Antibody changes against an ACT domain-containing protein

The target was an ACT domain-containing protein from Aestuariispira.

Target sequence (residues unprefixed): MACFSVHAKSDPGSLPRVLEPFAKRGLVPAQVHVTRDRDDNGLLQIDLQMADMDLDTATTIGRSLNQIFGIQSVLVSEKVTG

Starting antibody Fv (heavy chain H:, light chain L:, each numbered sequentially): VH: QVQLQQSGAELARPGASVKLSCKATGYTRTNSLLQWVKQRPGQGMEWIGAINTNNGYTRYTQKFKGKATLTADKSSSTAFMQLRSLASEDSAVYYCAREDLETAIDAIDYWGQGTTLTVSS VL: QAVVTQESALTTSPGETVTLTCRSSTGAVNFGHYANWVQEKPDHLFTGLIGGMGERLPGVPARFSGSLIGDKAALTITGAQTEDEAIYFCALDIGIQEVFGGGTKLTVL

The predicted pose of the binder on its target:
């Protein structure tokens, strides 16, 4: 299971833009959690989990996400299920 | 190298339908998004939509929903755009263009030569 | 309806630096994306130049660079050459679609 942790500026367009790299590849996340910092001028935390994604594909998507200006950080990790 | 070969010029009557094609050759089995663009003289370019030829994902600008239908044949590496209910404003040059999804640069790198569609009564 | 605005025409000379800009009517082109830049030469020859975070595509000369200037996307040609005379389109990703500008005709005299 591949996990994406994305920190972005709190901007209405941030969530749709983060989802588009998955959608254009025909991928549907297993889970998406979005949390706003209590300080509205702070950060948007977007956590995505993919059920059947290899690490190479996840790394490629992570690089695409990092190209979105306004993204502070993208962490791609593997979560062992079991 | 990658080459996008589009079908030849089309002449159609109002109310008809037409199906334009875009065949990818070269190293075309990569994960790619084929985009379709309309260019009218003096009007710039309009993005119509895109299709992923591996999995059939499609996206359309709202204006072209119901007007355009994108399909693909994975075995021949060919994408198609059907335009229905043709009218004079559909006369244009239509381009297909590739976005390479493997490199994460999100760029439109290769373009077809264009297909001219003329709708006349 | 998103509208993307570019200069209609610019004139430069060989060896000069020229900057083309790209602005969205629906919001700032700022920390979201660098624009995709595409060159159209006569006979409808389209070539991709810039994408992603302003990265040049393979085979594109180093004199082309993409950037953000204020709330606009920008294409800079450092040391313009006569073969750079062309029409330059920007494309902006406004979420779930791309919107093209009207194109800038660059003349190199």
């Amino acid at each position: 299971m591949a996990c994406f942790s994305v920190h972005a500026k709190s901007d209405p367009g941030s969530l749709p833009r983060v989802l588009e790299p998955f959608a254009k590849r025909g991928l549907v996340p297993a889970q998406v959690h979005v949390t706003r910092d209590r300080d509205d001028n702070g950060l948007l935390q977007i956590d995505l989990q993919m059920a059947d994604m290899d690490l190479d594909t996840a790394t490629t998507i992570g690089r695409s996400l990092n190209q979105i200006f306004g993204i502070q950080s993208v962490l791609v990790s593997e979560k062992v299920t079991g | 190298q990658v080459q996008l070969q589009q079908s030849g010029a089309e002449l159609a009557r109002p109310g008809a339908s037409v199906k334009l094609s875009c065949k990818a050759t070269g190293y075309t089995r990569t994960n790619s998004l084929l985009q379709w663009v309309k260019q009218r003289p003096g009007q710039g370019m309009e993005w119509i939509g895109a299709i992923n030829t591996n999995n059939g994902y499609t996206r359309y600008t709202q204006k072209f929903k119901g007007k355009a239908t994108l399909t693909a044949d994975k075995s021949s590496s060919t994408a198609f755009m059907q335009l229905r209910s043709l009218a004079s404003e559909d006369s244009a040059v239509y381009y297909c263009a590739r976005e390479d999804l493997e490199t994460a640069i999100d760029a439109i790198d290769y373009w077809g030569q264009g297909t001219t569609l003329t709708v006349s009564s | 309806q998103a509208v993307v605005t570019q200069e209609s025409a610019l004139t430069t000379s060989p060896g000069e630096t020229v900057t083309l800009t790209c602005r969205s009517s629906t919001g700032a082109v700022n920390f979201g994306h660098y624009a995709n830049w595409v060159q159209e030469k006569p006979d409808h020859l389209f070539t991709g130049l810039i994408g992603g975070m302003g990265e040049r595509l393979p085979g594109v000369p180093a004199r082309f660079s993409g950037s953000l200037i204020g709330d606009k996307a920008a294409l800079t040609i450092t040391g313009a050459q006569t073969e750079d005379e062309a029409i330059y389109f920007c494309a902006l990703d406004i979420g779930i679609q791309e919107v093209f500008g009207g194109g800038t005709k660059l003349t190199v005299l």

Every structure here was predicted, and every verdict on binding was computed from those structures rather than measured.

Trial 1. The change H:T103D, in CDR-H3, was computed to be neutral. The threonine had made no lasting contact, and the aspartate only grazed Thr60. Although H:Asp106 gained a salt bridge to Arg25, the starting design remained the baseline.

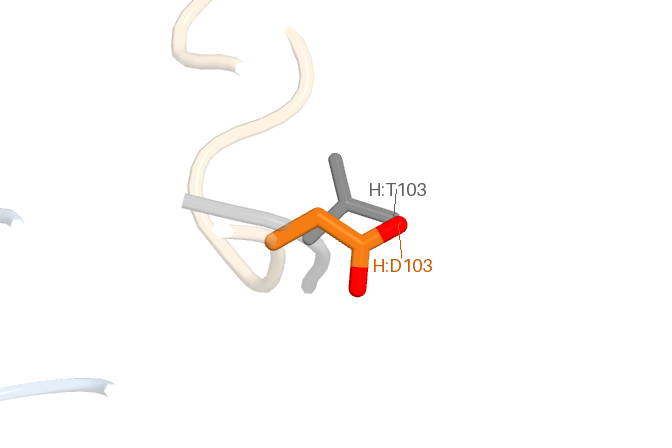
H:T103D, with no target residue close enough to draw; close-ups show old side chains in gray, new ones in orange and target residues in blue. These views use one predicted model apiece and draw its polar contacts as dashes; the text counts only contacts that most of the models share.

Trial 2. Together, H:Y57L, H:L101K and H:A104W were expected to give a weaker binder. In the baseline, H:Tyr57 of CDR-H2 hydrogen-bonded to Glu20 and lay against Ala23 and Lys24. In CDR-H3, H:Leu101 covered Lys24 and Arg25, while H:Ala104 touched Thr60. The variant could not be placed reliably, so repulsion between the new lysine and that basic pair was only one possible cause.

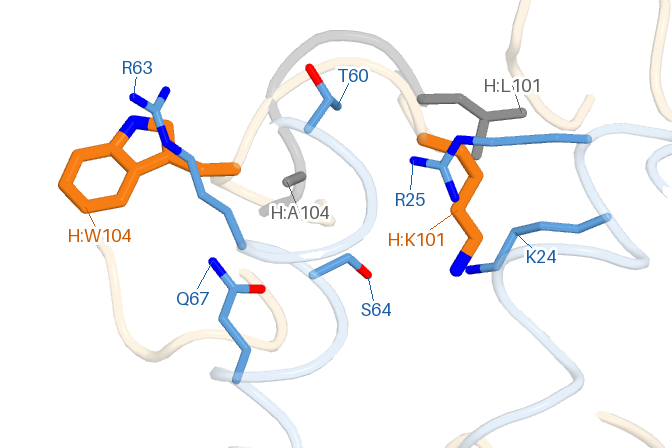
H:A104W and H:L101K laid onto the earlier pose, near Lys24, Arg25, Thr60 and Arg63.

Trial 3. The combination of H:Y57G, H:L101V and L:I96V was computed to be unfavorable. It removed the tyrosine ring and shortened both the leucine over Arg25 and a CDR-L3 isoleucine that brushed Glu20. Lost packing was a plausible explanation, but no dependable pose emerged to support it.

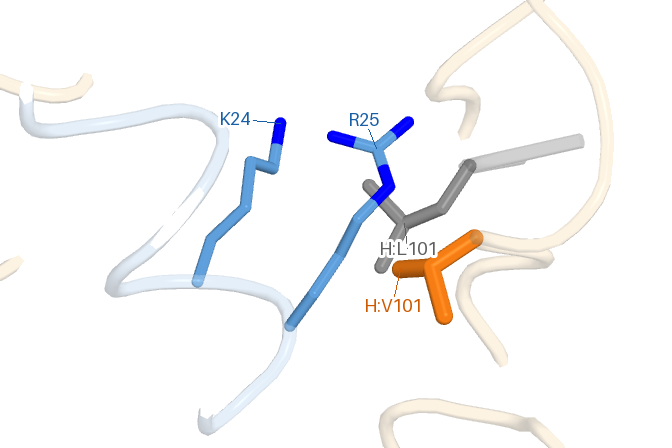
H:L101V beside Lys24 and Arg25.

Trial 4. With L:M53T, in CDR-L2, predicted binding stayed about level. The methionine had rested on Gln67, whereas the shorter threonine found no regular partner. H:Tyr57 also let go of Glu20 and Lys24 while H:Arg59 settled against Lys24, which suggested that these contacts could be traded.

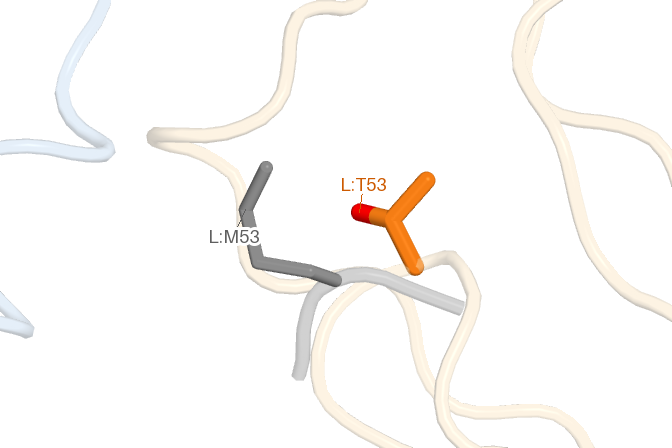
L:M53T, with no target residue near enough to draw.

Trial 5. Pairing H:L101I with L:G32K was expected to make little difference. Isoleucine, much like leucine in size and character, kept the packing on Lys24 and Arg25 and the backbone hydrogen bond to Arg25. In CDR-L1, the lysine reached Asn66 where glycine had skimmed Gln67, to no evident benefit.

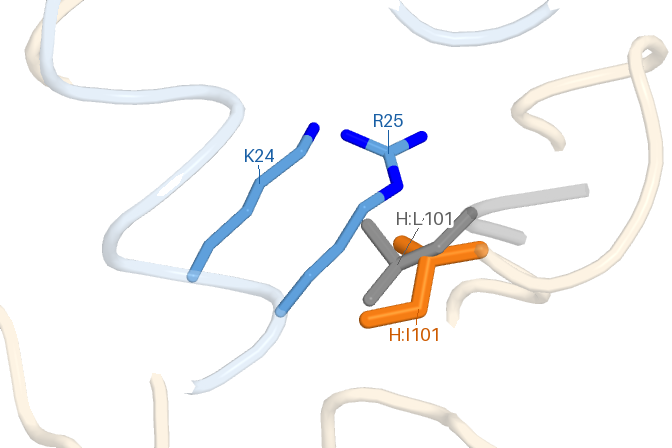
H:L101I beside Lys24 and Arg25.

Trial 6. H:A104L and L:M53N together were computed to be neither favorable nor unfavorable. The pose shifted, putting the leucine on Asp56 where alanine had met Thr60, and the asparagine gave up Gln67 for a faint touch on Arg63. H:Leu101 lost its hydrogen bond to Arg25, perhaps offset by a salt bridge from H:Asp106 to that arginine.

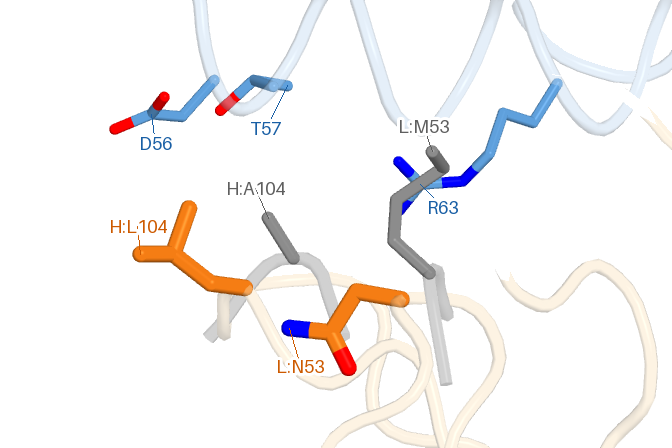
H:A104L and L:M53N, with Asp56, Thr57 and Arg63.

Trial 7. A variant carrying H:Y57V and H:L101K was expected to be a weaker binder. Valine lacked the tyrosine's reach and hydroxyl, and lysine brought positive charge to a position facing Lys24 and Arg25. Either could have hurt, but the pose was too uncertain to tell.

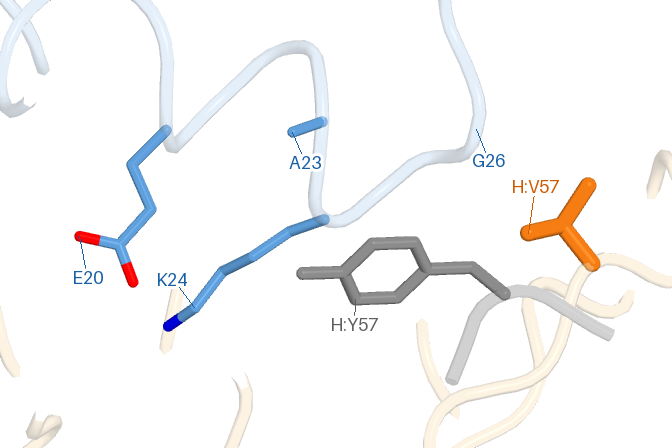
H:Y57V near Glu20, Ala23, Lys24 and Gly26.

Trial 8. On its own, L:F31M was computed to be neutral. The CDR-L1 phenylalanine had packed against Phe69 in a target loop, and methionine did not hold that contact. The aromatic pairing apparently contributed little in this pose.

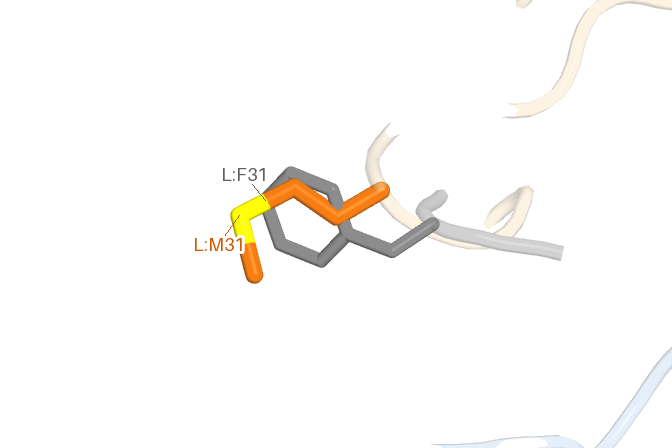
L:F31M, with no target residue within drawing range.

Trial 9. Combining H:Y57N, H:I105Y and L:G32Y left expected binding roughly unchanged. The tyrosine over Ala23 and Lys24 was removed, and tyrosines appeared at two positions that had made little or no contact. With no trustworthy pose, the result went unexplained, but it cautioned against blaming earlier losses on H:Tyr57's removal alone.

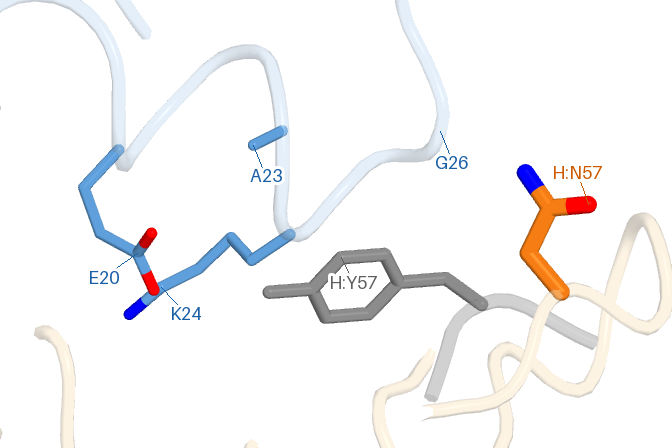
H:Y57N near Glu20, Ala23, Lys24 and Gly26.

Trial 10. H:L101E with L:G32D was expected to make a stronger binder, and this variant became the baseline. The pose moved, and the glutamate left the leucine's place on Lys24 and Arg25, only brushing Thr60. The aspartate formed a salt bridge with Arg17, which glycine could not do. H:Leu33 and H:Tyr57 now packed on Arg25, the tyrosine having released Glu20 and Ala23, and H:Asn52 switched its hydrogen bond from the backbone of Lys24 to that of Arg25. Added negative charge plausibly suited this basic helix, though neither change was tested alone.

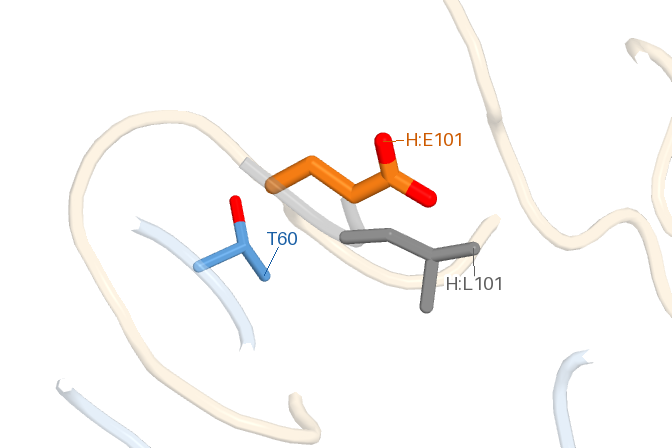
H:L101E beside Thr60.

Trial 11. The single change H:N55V, in CDR-H2, was computed to be strongly unfavorable. The asparagine had hydrogen-bonded to the backbone of Arg25, at the end of a target helix. Valine's branched, nonpolar side chain could not supply that bond, a likely reason for the loss, although the variant's pose was unresolved.

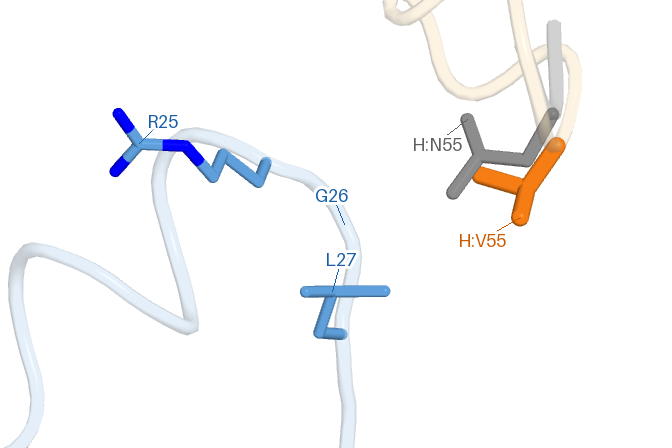
H:N55V near Arg25, Gly26 and Leu27.

Trial 12. Introducing H:R59Y and L:F31Y gave what was expected to be a weaker binder. The CDR-H2 arginine had both packed on Lys24 and hydrogen-bonded to its backbone; tyrosine kept only the packing. L:Tyr31 did not retain the contact with Phe69. The salt bridges from H:Glu99 to Lys24 and from L:Asp32 to Arg17 also disappeared, so the cost may have been spread across the interface.

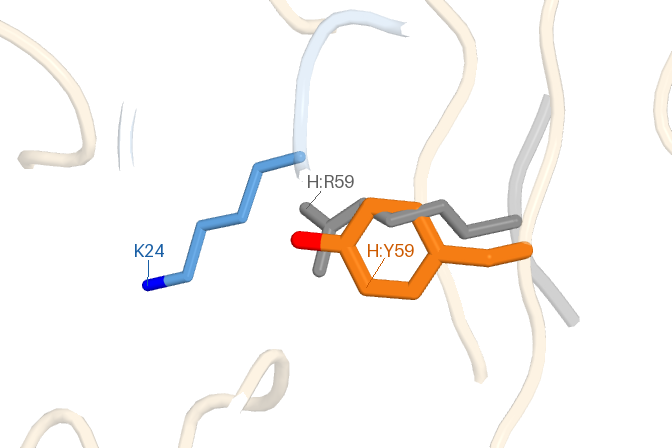
H:R59Y beside Lys24.

Trial 13. L:I96L was computed to be favorable and was carried into the baseline. Isoleucine had no persistent contact in this pose, whereas leucine packed on Glu20, and H:Thr30 gained a contact with Asp56. Since the two side chains are isomers, shape was the likely reason: branching farther from the backbone seemed to fit the helix surface better.

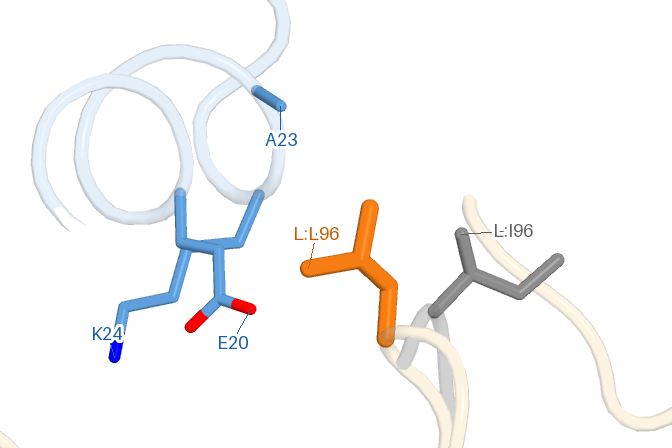
L:I96L beside Glu20, Ala23 and Lys24.

Trial 14. With H:E101N, H:A104G and L:D93E, the design was expected to be a much stronger binder, and all three entered the baseline. H:Glu101 had contacted only Thr60. The asparagine, whose amide can both donate and accept, hydrogen-bonded to the Thr60 backbone and to Ser64, while its own backbone bonded to Arg63. H:Gly104 made a backbone hydrogen bond to Gln67 where alanine had been idle, perhaps because the loop could bend closer.

In CDR-L3, L:Asp93 had sat near the like charge of Glu20, whereas the longer glutamate formed a salt bridge with Lys24, as H:Asp106 gave up its own. H:Arg29 also gained a hydrogen bond to Thr60. Each change had a plausible benefit, but their shares could not be separated.

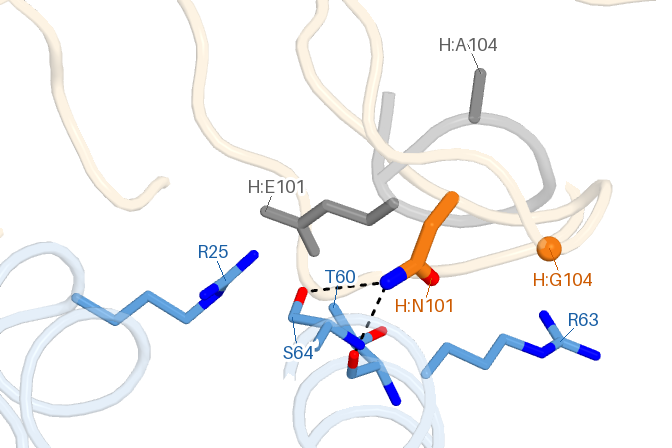
H:E101N and H:A104G, with Arg25, Thr60, Arg63 and Ser64.

Trial 15. The pair H:N55D and H:D106L was computed to be highly unfavorable. Aspartate, lacking asparagine's donor group, lost the bond to the Arg25 backbone, consistent with the valine result. In CDR-H3, leucine packed on Ser64 and Ile68 but forfeited the hydrogen bonds that H:Asp106 had made to Ser64 and Gln67. New contacts elsewhere, including a salt bridge from H:Glu99 to Arg25, evidently did not compensate.

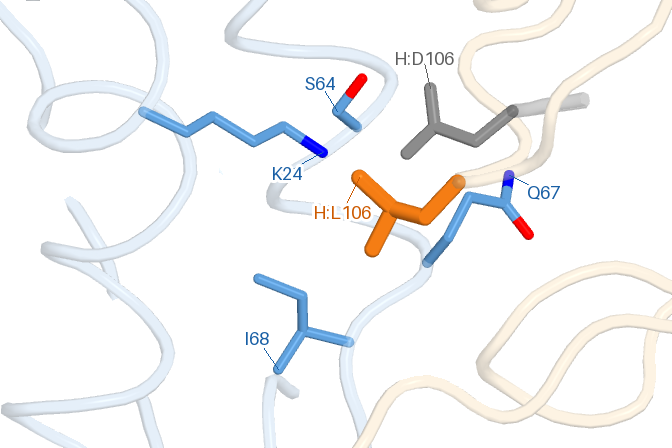
H:D106L among Lys24, Ser64, Gln67 and Ile68.

Trial 16. A much weaker binder was expected from H:Y57F, H:N101L and L:F31M. Phenylalanine kept only Gly26 of the tyrosine's contacts, losing Lys24 and Arg25. Leucine returned to Arg25, abandoning the asparagine's network with Thr60, Arg63 and Ser64. The methionine touched both Phe69 and Arg17, and had been neutral in the earlier pose, so suspicion fell mainly on the heavy-chain changes.

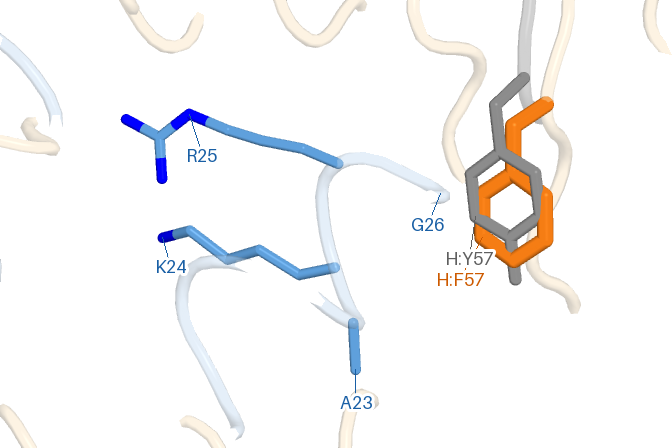
H:Y57F near Ala23, Lys24, Arg25 and Gly26.

Trial 17. H:R29D together with H:R59K was computed to be very unfavorable. The CDR-H1 arginine had hydrogen-bonded to Thr60 despite lying near Arg63; aspartate removed that like-charge pairing but engaged neither residue. The lysine kept its charge yet scarcely reached Lys24, losing the backbone bond, and H:Asn101 came away from Arg63. Reach and hydrogen-bond geometry seemed to matter more here than charge.

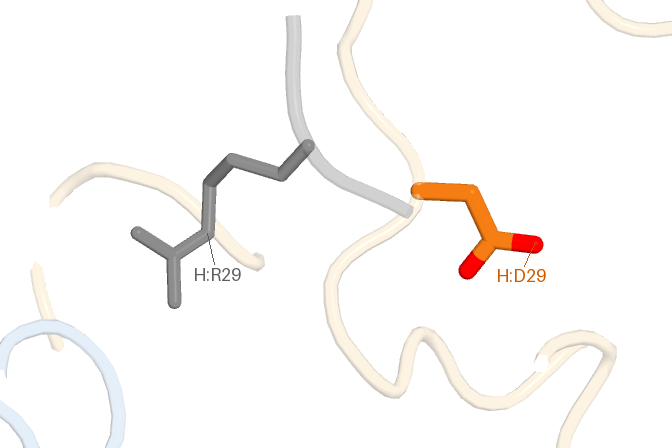
H:R29D, with no target residue close enough to show.

Trial 18. For L:E98Y, in CDR-L3, expected binding was about the same, and the baseline stood. The glutamate had no consistent partner, and the tyrosine only glanced off Lys24. H:Asp106 gained a hydrogen bond to Gln67, while H:Asn101 and H:Glu102 lost their backbone bonds to Arg63, possibly an even exchange.

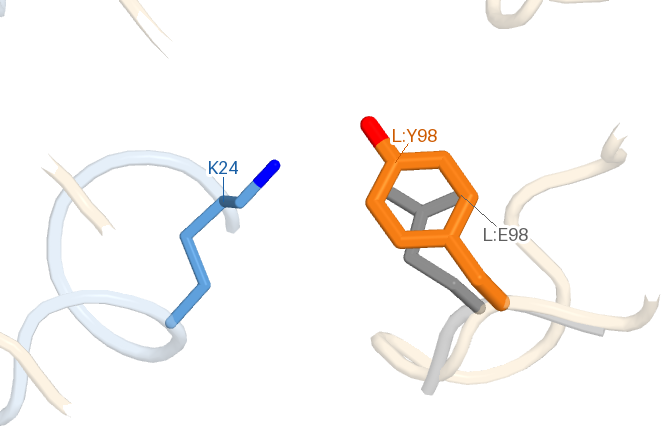
L:E98Y beside Lys24.

The best design overall came from trial 14 and carried H:L101N, H:A104G, L:G32D, L:D93E and L:I96L relative to the start. It had a confidently predicted interface and was expected to be a much stronger binder than the starting antibody.

Final sequence: VH: QVQLQQSGAELARPGASVKLSCKATGYTRTNSLLQWVKQRPGQGMEWIGAINTNNGYTRYTQKFKGKATLTADKSSSTAFMQLRSLASEDSAVYYCAREDNETGIDAIDYWGQGTTLTVSS VL: QAVVTQESALTTSPGETVTLTCRSSTGAVNFDHYANWVQEKPDHLFTGLIGGMGERLPGVPARFSGSLIGDKAALTITGAQTEDEAIYFCALEIGLQEVFGGGTKLTVL

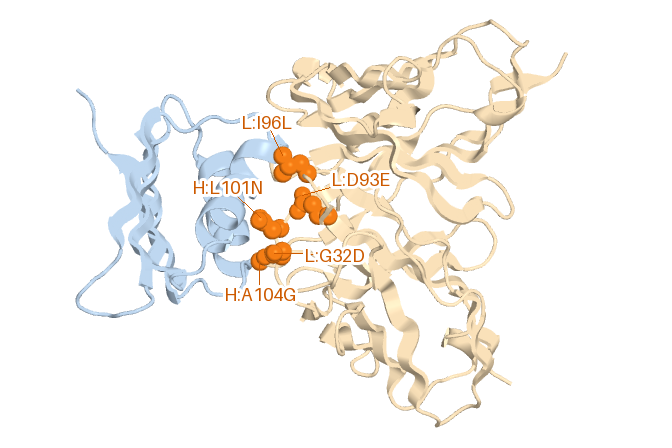
The final complex, with the target pale blue, the antibody pale orange and side chains differing from the start as orange spheres.

The predictions favored a binder that gripped two target helices. On the helix from Arg17 to Arg25, they favored acidic partners for basic residues: L:Asp32 for Arg17, and H:Glu99 and L:Glu93 for Lys24. Packing came from L:Leu96 on Glu20 and Ala23, and from H:Leu33 and H:Tyr57 on Lys24 and Arg25. The backbone at that helix's end called for hydrogen-bond donors, supplied by H:Asn52, H:Asn55 and H:Arg59. Single changes gave the clearest support to H:Asn55 and L:Leu96.

Along the helix from Asp56 to Gln67, the predictions favored polar partners: H:Arg29, H:Thr30 and H:Asn31 from CDR-H1, and H:Asn101, H:Gly104 and H:Asp106 from CDR-H3. L:Phe31 and L:Met53 looked more replaceable, at least in the starting pose. The clearest thing to avoid was losing the donor at H:55. Combined changes also argued against hydrophobic replacements for H:Asn101 or H:Asp106, lysine at H:101, and giving up the arginines at H:29 and H:59.